Designing a nanobody against a HypC/HybG/HupF family chaperone

The target is a HypC/HybG/HupF family hydrogenase formation chaperone from Eubacteriales.

Target sequence: MCLGVPVKVLLVDRNDNVAIVDNSGVELRVNISLLSEVSVGEYVMIHAGFAIGKVDLAEARESLKVWKEFIEYVSTYES

Starting nanobody (VHH), numbered sequentially along the chain: QVQLVESGGGLVQAGGSLRLSCAASGFTFRHYTIHWYRQAPGKEREWVAAIESEPSEKHYADSVKGRFTISRDNAKNTVYLQMNSLKPEDTAVYYCNVVALTRDGRVESYWGQGTQVTVSA

All structures and binding effects described here are computed predictions, not experimental measurements.

1. The starting design is the first reference, meaning the best design so far. V99H changes a CDR3 valine that rests against target I20 and E27. Predicted affinity is lower, and no reliable binding pose emerges. A larger, polar imidazole probably suits the hydrophobic surface of I20 less well than valine does.

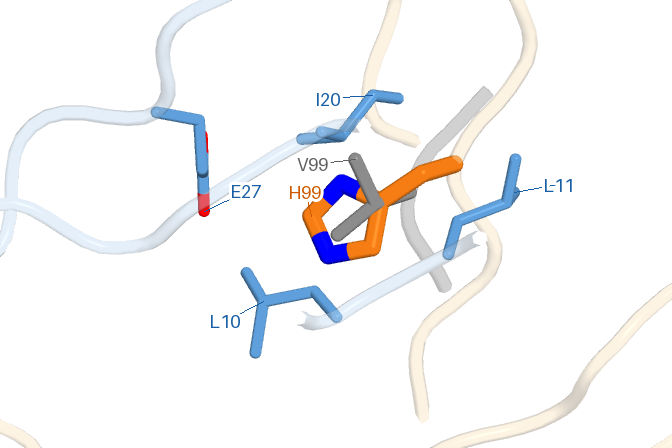
V99H near target L10, L11, I20 and E27, with the old side chain gray, the new one orange and target residues blue. Throughout, dashed lines are the polar contacts of just the one model drawn; a bond that most other predictions lack is treated as absent in the text.

2. T33K/V99I combines a change in CDR1, where T33 only grazes target L10, with another at the valine beside target I20 and E27. This variant has lower predicted affinity. Its placement is uncertain, and either the long, charged lysine or the extra bulk of isoleucine could be responsible.

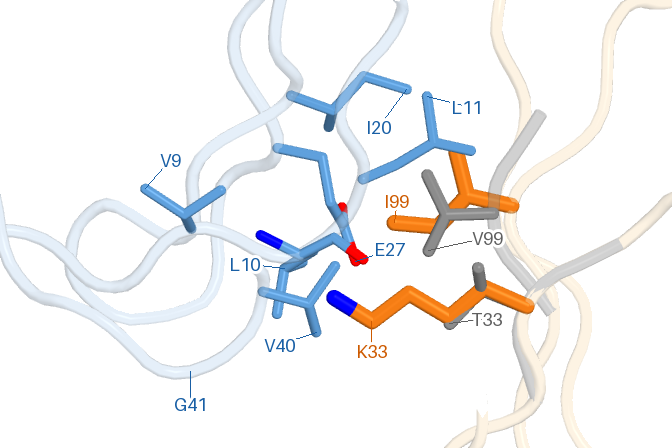
T33K/V99I overlaid on the reference pose, with target V9, L10, L11, I20, E27, V40 and G41.

3. V107I adds one carbon to a CDR3 side chain that touches target I20 and R29. Predicted affinity is higher, and the variant becomes the reference. I107 keeps both contacts and also reaches target E27 and L28, while the backbone of binder G105 gains a hydrogen bond to R29. Isoleucine probably fills the space against these strands more completely, helping the loop settle.

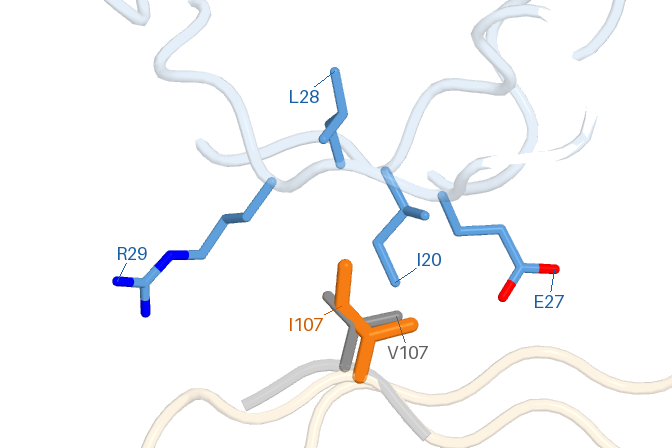
V107I with target I20, E27, L28 and R29.

4. L101W/G105Q enlarges two CDR3 residues: L101 lies against target V18, I20 and R29, and G105 makes the backbone hydrogen bond to R29. The result is lower predicted affinity, without a well-defined pose. Tryptophan may be too bulky here, though its effect cannot be separated from the glutamine's.

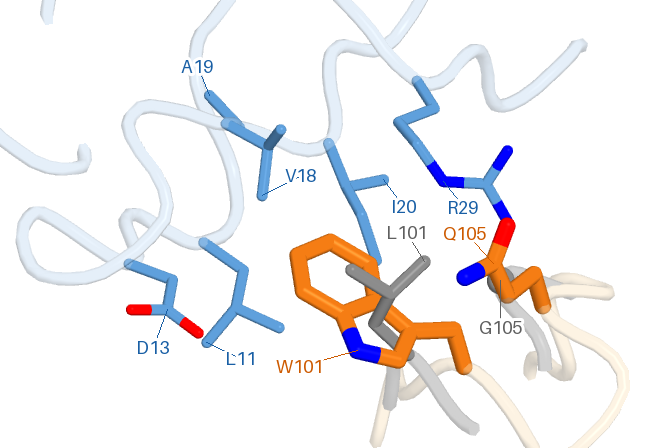
L101W/G105Q with target L11, D13, V18, A19, I20 and R29.

5. S109H replaces the CDR3 serine that hydrogen-bonds to target E27. Predicted affinity comes out lower, and the new contacts are uncertain. Histidine can donate a hydrogen bond, but its rigid, mostly neutral ring may not meet the carboxylate at a useful angle.

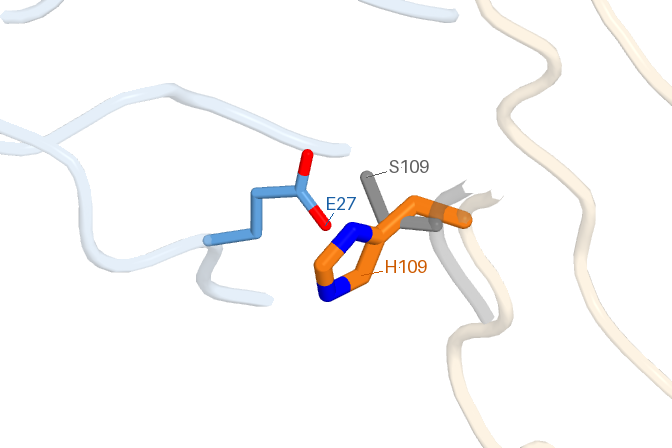
S109H beside target E27.

6. S109E puts an acid in place of the same serine, the partner of target E27. Here predicted affinity is much lower. There is no dependable pose to inspect, but replacing a hydrogen-bond donor with a negative charge next to a glutamate would be expected to cause repulsion.

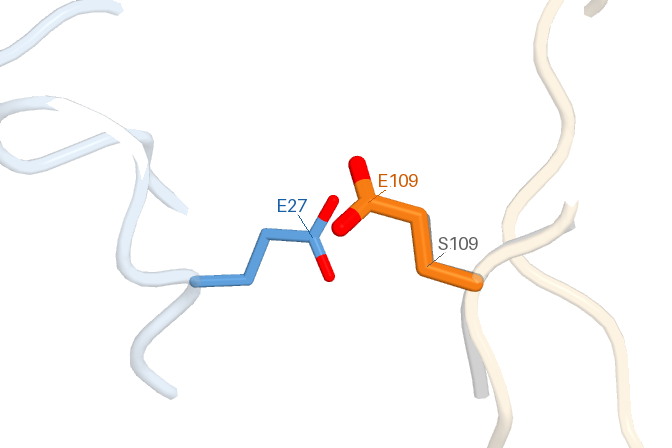
S109E overlaid on the reference pose, beside target E27.

7. L101S/S109A shortens the leucine touching target V18, I20 and R29 and removes the hydroxyl that bonds to target E27. The pair gives far lower predicted affinity and cannot be placed with confidence. Lost hydrophobic packing and the lost hydrogen bond may both contribute.

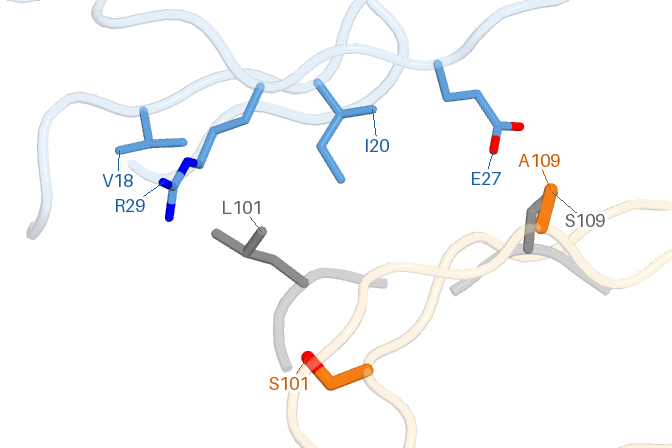
L101S/S109A overlaid on the reference pose, with target V18, I20, E27 and R29.

8. I107K introduces a positive charge where isoleucine meets target I20, E27, L28 and R29. Predicted affinity is much lower, with no clear binding arrangement. Although E27 is a possible partner, lysine likely sacrifices the branched hydrophobic fit against I20 and brings a like charge close to R29.

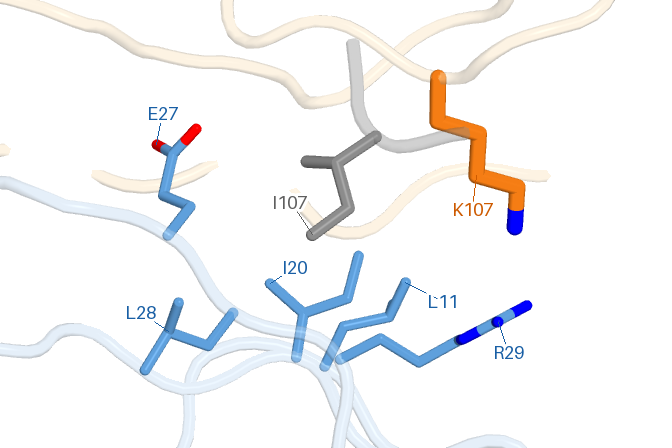
I107K overlaid on the reference pose, with target L11, I20, E27, L28 and R29.

9. L101I/S109G moves the branch point of the side chain against target V18, I20 and R29, and deletes the one bonded to target E27. Predicted affinity is lower. The pose is unresolved, so altered packing, the missing hydrogen bond and a more flexible backbone all remain possible causes.

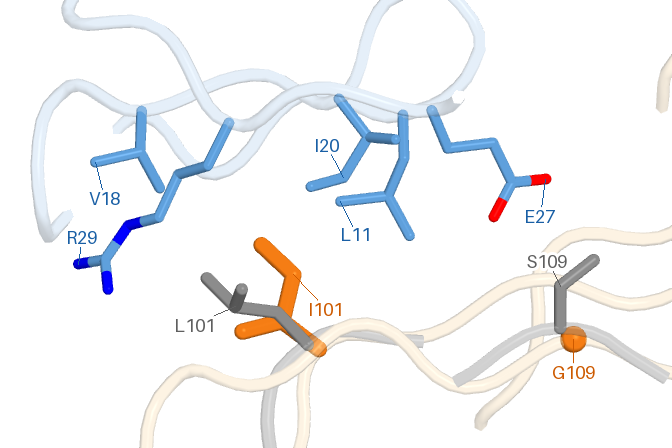
L101I/S109G with target L11, V18, I20, E27 and R29.

10. G105W/I107M changes the glycine whose backbone bonds to target R29 and the isoleucine lying across target I20, E27, L28 and R29. This variant is far lower in predicted affinity and has no trustworthy pose. The indole could disturb the loop, or flexible methionine could fit less snugly than isoleucine.

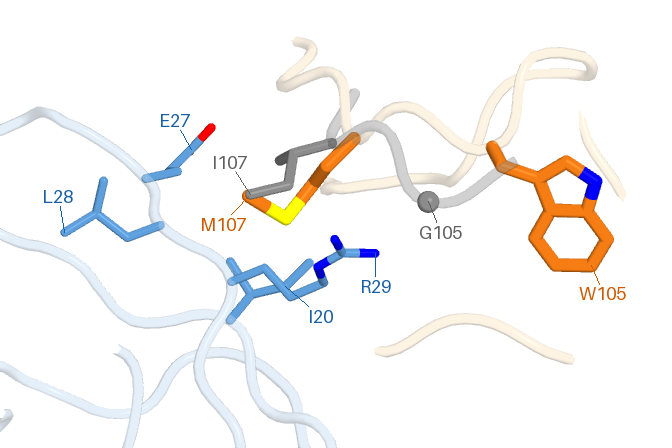
G105W/I107M overlaid on the reference pose, with target I20, E27, L28 and R29.

11. V99K/S109R adds two positive charges to CDR3. In the reference, V99 touches target I20 and S109 bonds to target E27. Predicted affinity is much lower, and the binding geometry is unclear. Burying lysine against I20 is a plausible cost, but this pair alone cannot show what either change contributes.

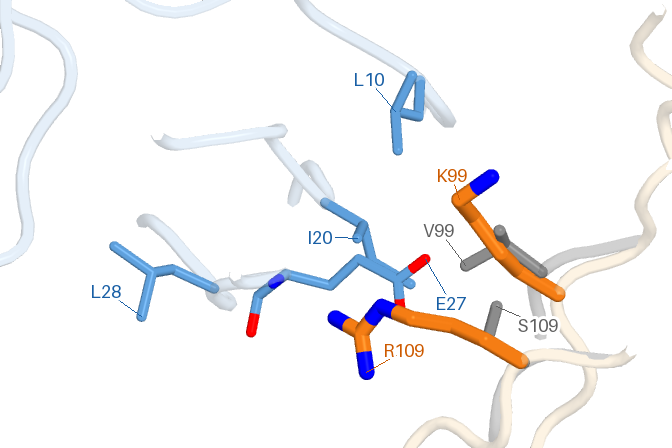
V99K/S109R overlaid on the reference pose, with target L10, I20, E27 and L28.

12. E57Y/G105S changes a CDR2 glutamate with no consistent target contact, along with the glycine bonded to target R29. Predicted affinity is higher, so both changes join V107I in the reference. Y57 lies against target loop residue R14, S105 preserves the backbone hydrogen bond, and binder T33 gains contact with target V40. Aromatic rings pack well against arginine, which may explain the gain, although this variant does not isolate the tyrosine.

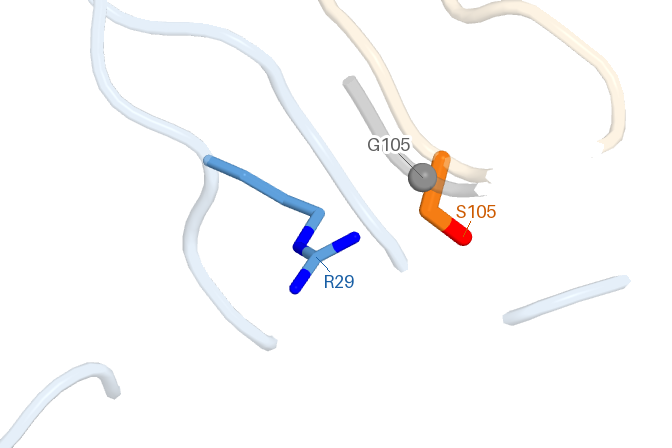
G105S beside target R29.

13. T33E/I107P alters T33, now against target L11 and V40, and I107, now against target I20, E27 and L28. Much lower predicted affinity follows, with no convincing pose. Glutamate would put a charge among hydrophobic residues, while proline would shorten the side chain's reach and constrain the CDR3 backbone. Either could be costly.

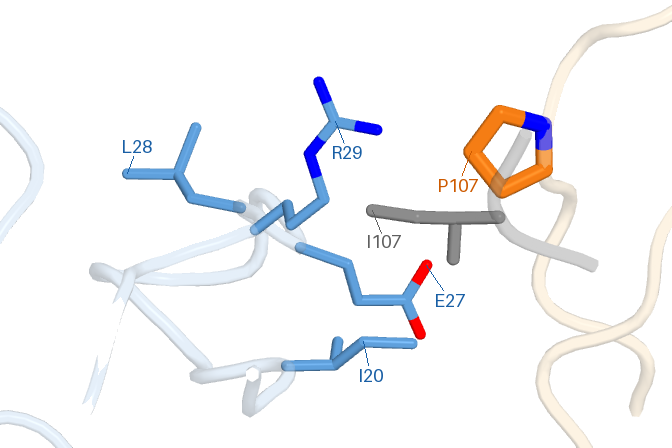
I107P overlaid on the reference pose, with target I20, E27, L28 and R29.

14. E52W/S105G replaces a CDR2 glutamate that forms a salt bridge with target R14 and touches target V40. It also restores glycine at the position whose backbone bonds to target R29. Predicted affinity is far lower, and the complex is poorly defined. The likelier cause is exchanging the salt bridge for a bulky ring, since glycine makes the same backbone bond in the earlier reference.

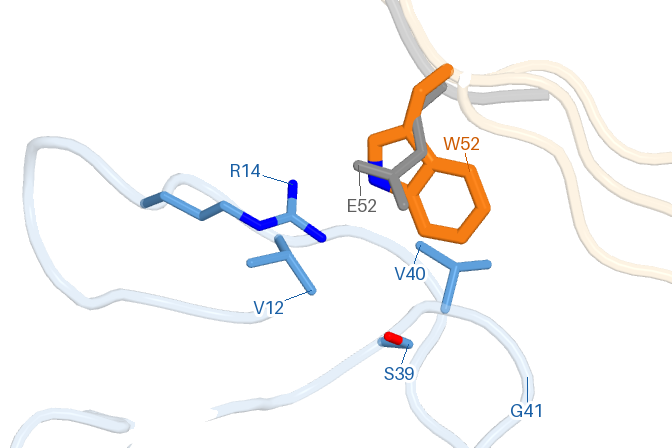
E52W overlaid on the reference pose, with target V12, R14, S39, V40 and G41.

15. R106I/S109K changes a CDR3 arginine with no persistent target contact and the serine bonded to target E27. Predicted affinity is about the same, so the reference stays. K109 lies along E27 and forms a salt bridge with it, binder H31 picks up target D13, and binder L101 loses target V18. These gains and losses may cancel, and R106I may have an effect of its own.

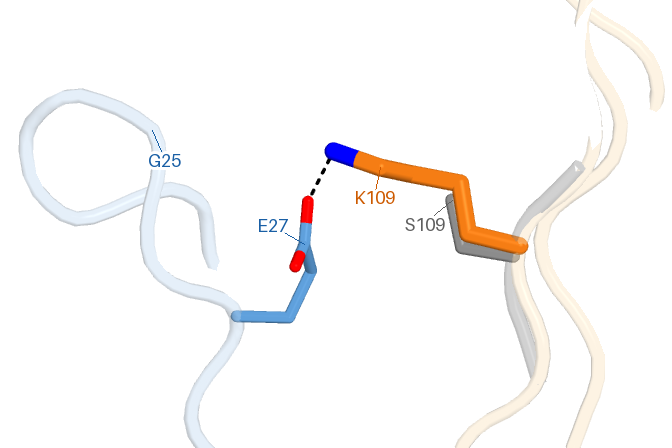
S109K with target G25 and E27.

16. H31T/S109R changes a CDR1 histidine that lacks a stable target contact, together with the serine at target E27. Predicted affinity is higher, and both changes are carried forward. T31 touches target L11, while R109 rests against target L10 and E27 and forms salt bridges with both D22 and E27. Binder L101 trades target V18 for L11. Arginine's broad guanidinium group seems well suited to spanning the two acids, though T31 may share the credit. In hindsight, V99K is the likelier problem in variant 11.

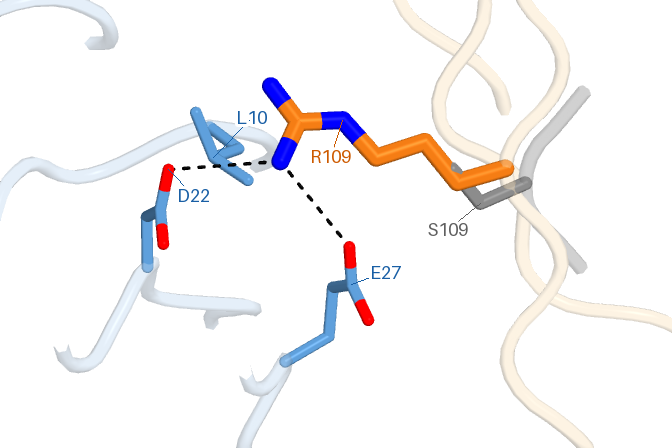
S109R with target L10, D22 and E27.

17. S105G, on its own, removes the side chain of the serine whose backbone bonds to target R29. Predicted affinity is essentially unchanged, and the reference keeps serine. Glycine retains the hydrogen bond, and binder T33 gains contact with target L11. The serine side chain thus appears dispensable, which points toward E57Y for the gain in variant 12 and E52W for the loss in variant 14.

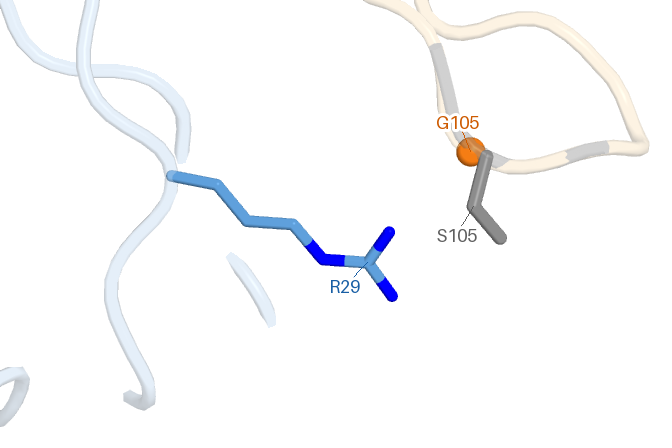
S105G beside target R29.

The best design is variant 16, carrying H31T/E57Y/G105S/V107I/S109R. Its predicted affinity is much higher than the starting design's, and its interface is modelled with moderate confidence.

Final sequence: QVQLVESGGGLVQAGGSLRLSCAASGFTFRTYTIHWYRQAPGKEREWVAAIESEPSYKHYADSVKGRFTISRDNAKNTVYLQMNSLKPEDTAVYYCNVVALTRDSRIERYWGQGTQVTVSA

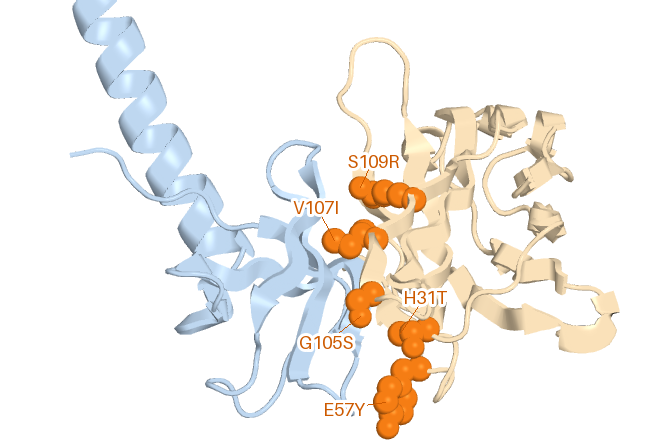
The final complex, with the target pale blue, the binder pale orange and side chains that differ from the start as orange spheres.

Against this target, the predictions favor medium-sized aliphatic side chains over the hydrophobic strand residues L10, L11 and I20. Binder V99, L101 and I107 cover that patch, with isoleucine preferred to valine at 107, and T31 adds contact with L11. Beside the patch they favor complementary partners: binder R109 for target D22 and E27, and binder E52 and aromatic Y57 for target R14. Binder position 105 bonds to target R29 through its backbone, and either glycine or serine serves.

Binder T33 and H59 touch target V40, H35 hydrogen-bonds to the backbone of target L10, and framework W47 rests on target K8 and G41. Of these, only T33 is varied, so the preferences at the others are untested.

The predictions argue against histidine at binder position 99, lysine at 107, and glutamate or histidine at 109. Less directly, because the evidence comes from paired changes, they also discourage charge at 33 or 99, reshaping L101, large residues at 105, proline or methionine at 107, and replacing E52 with a bulky aromatic.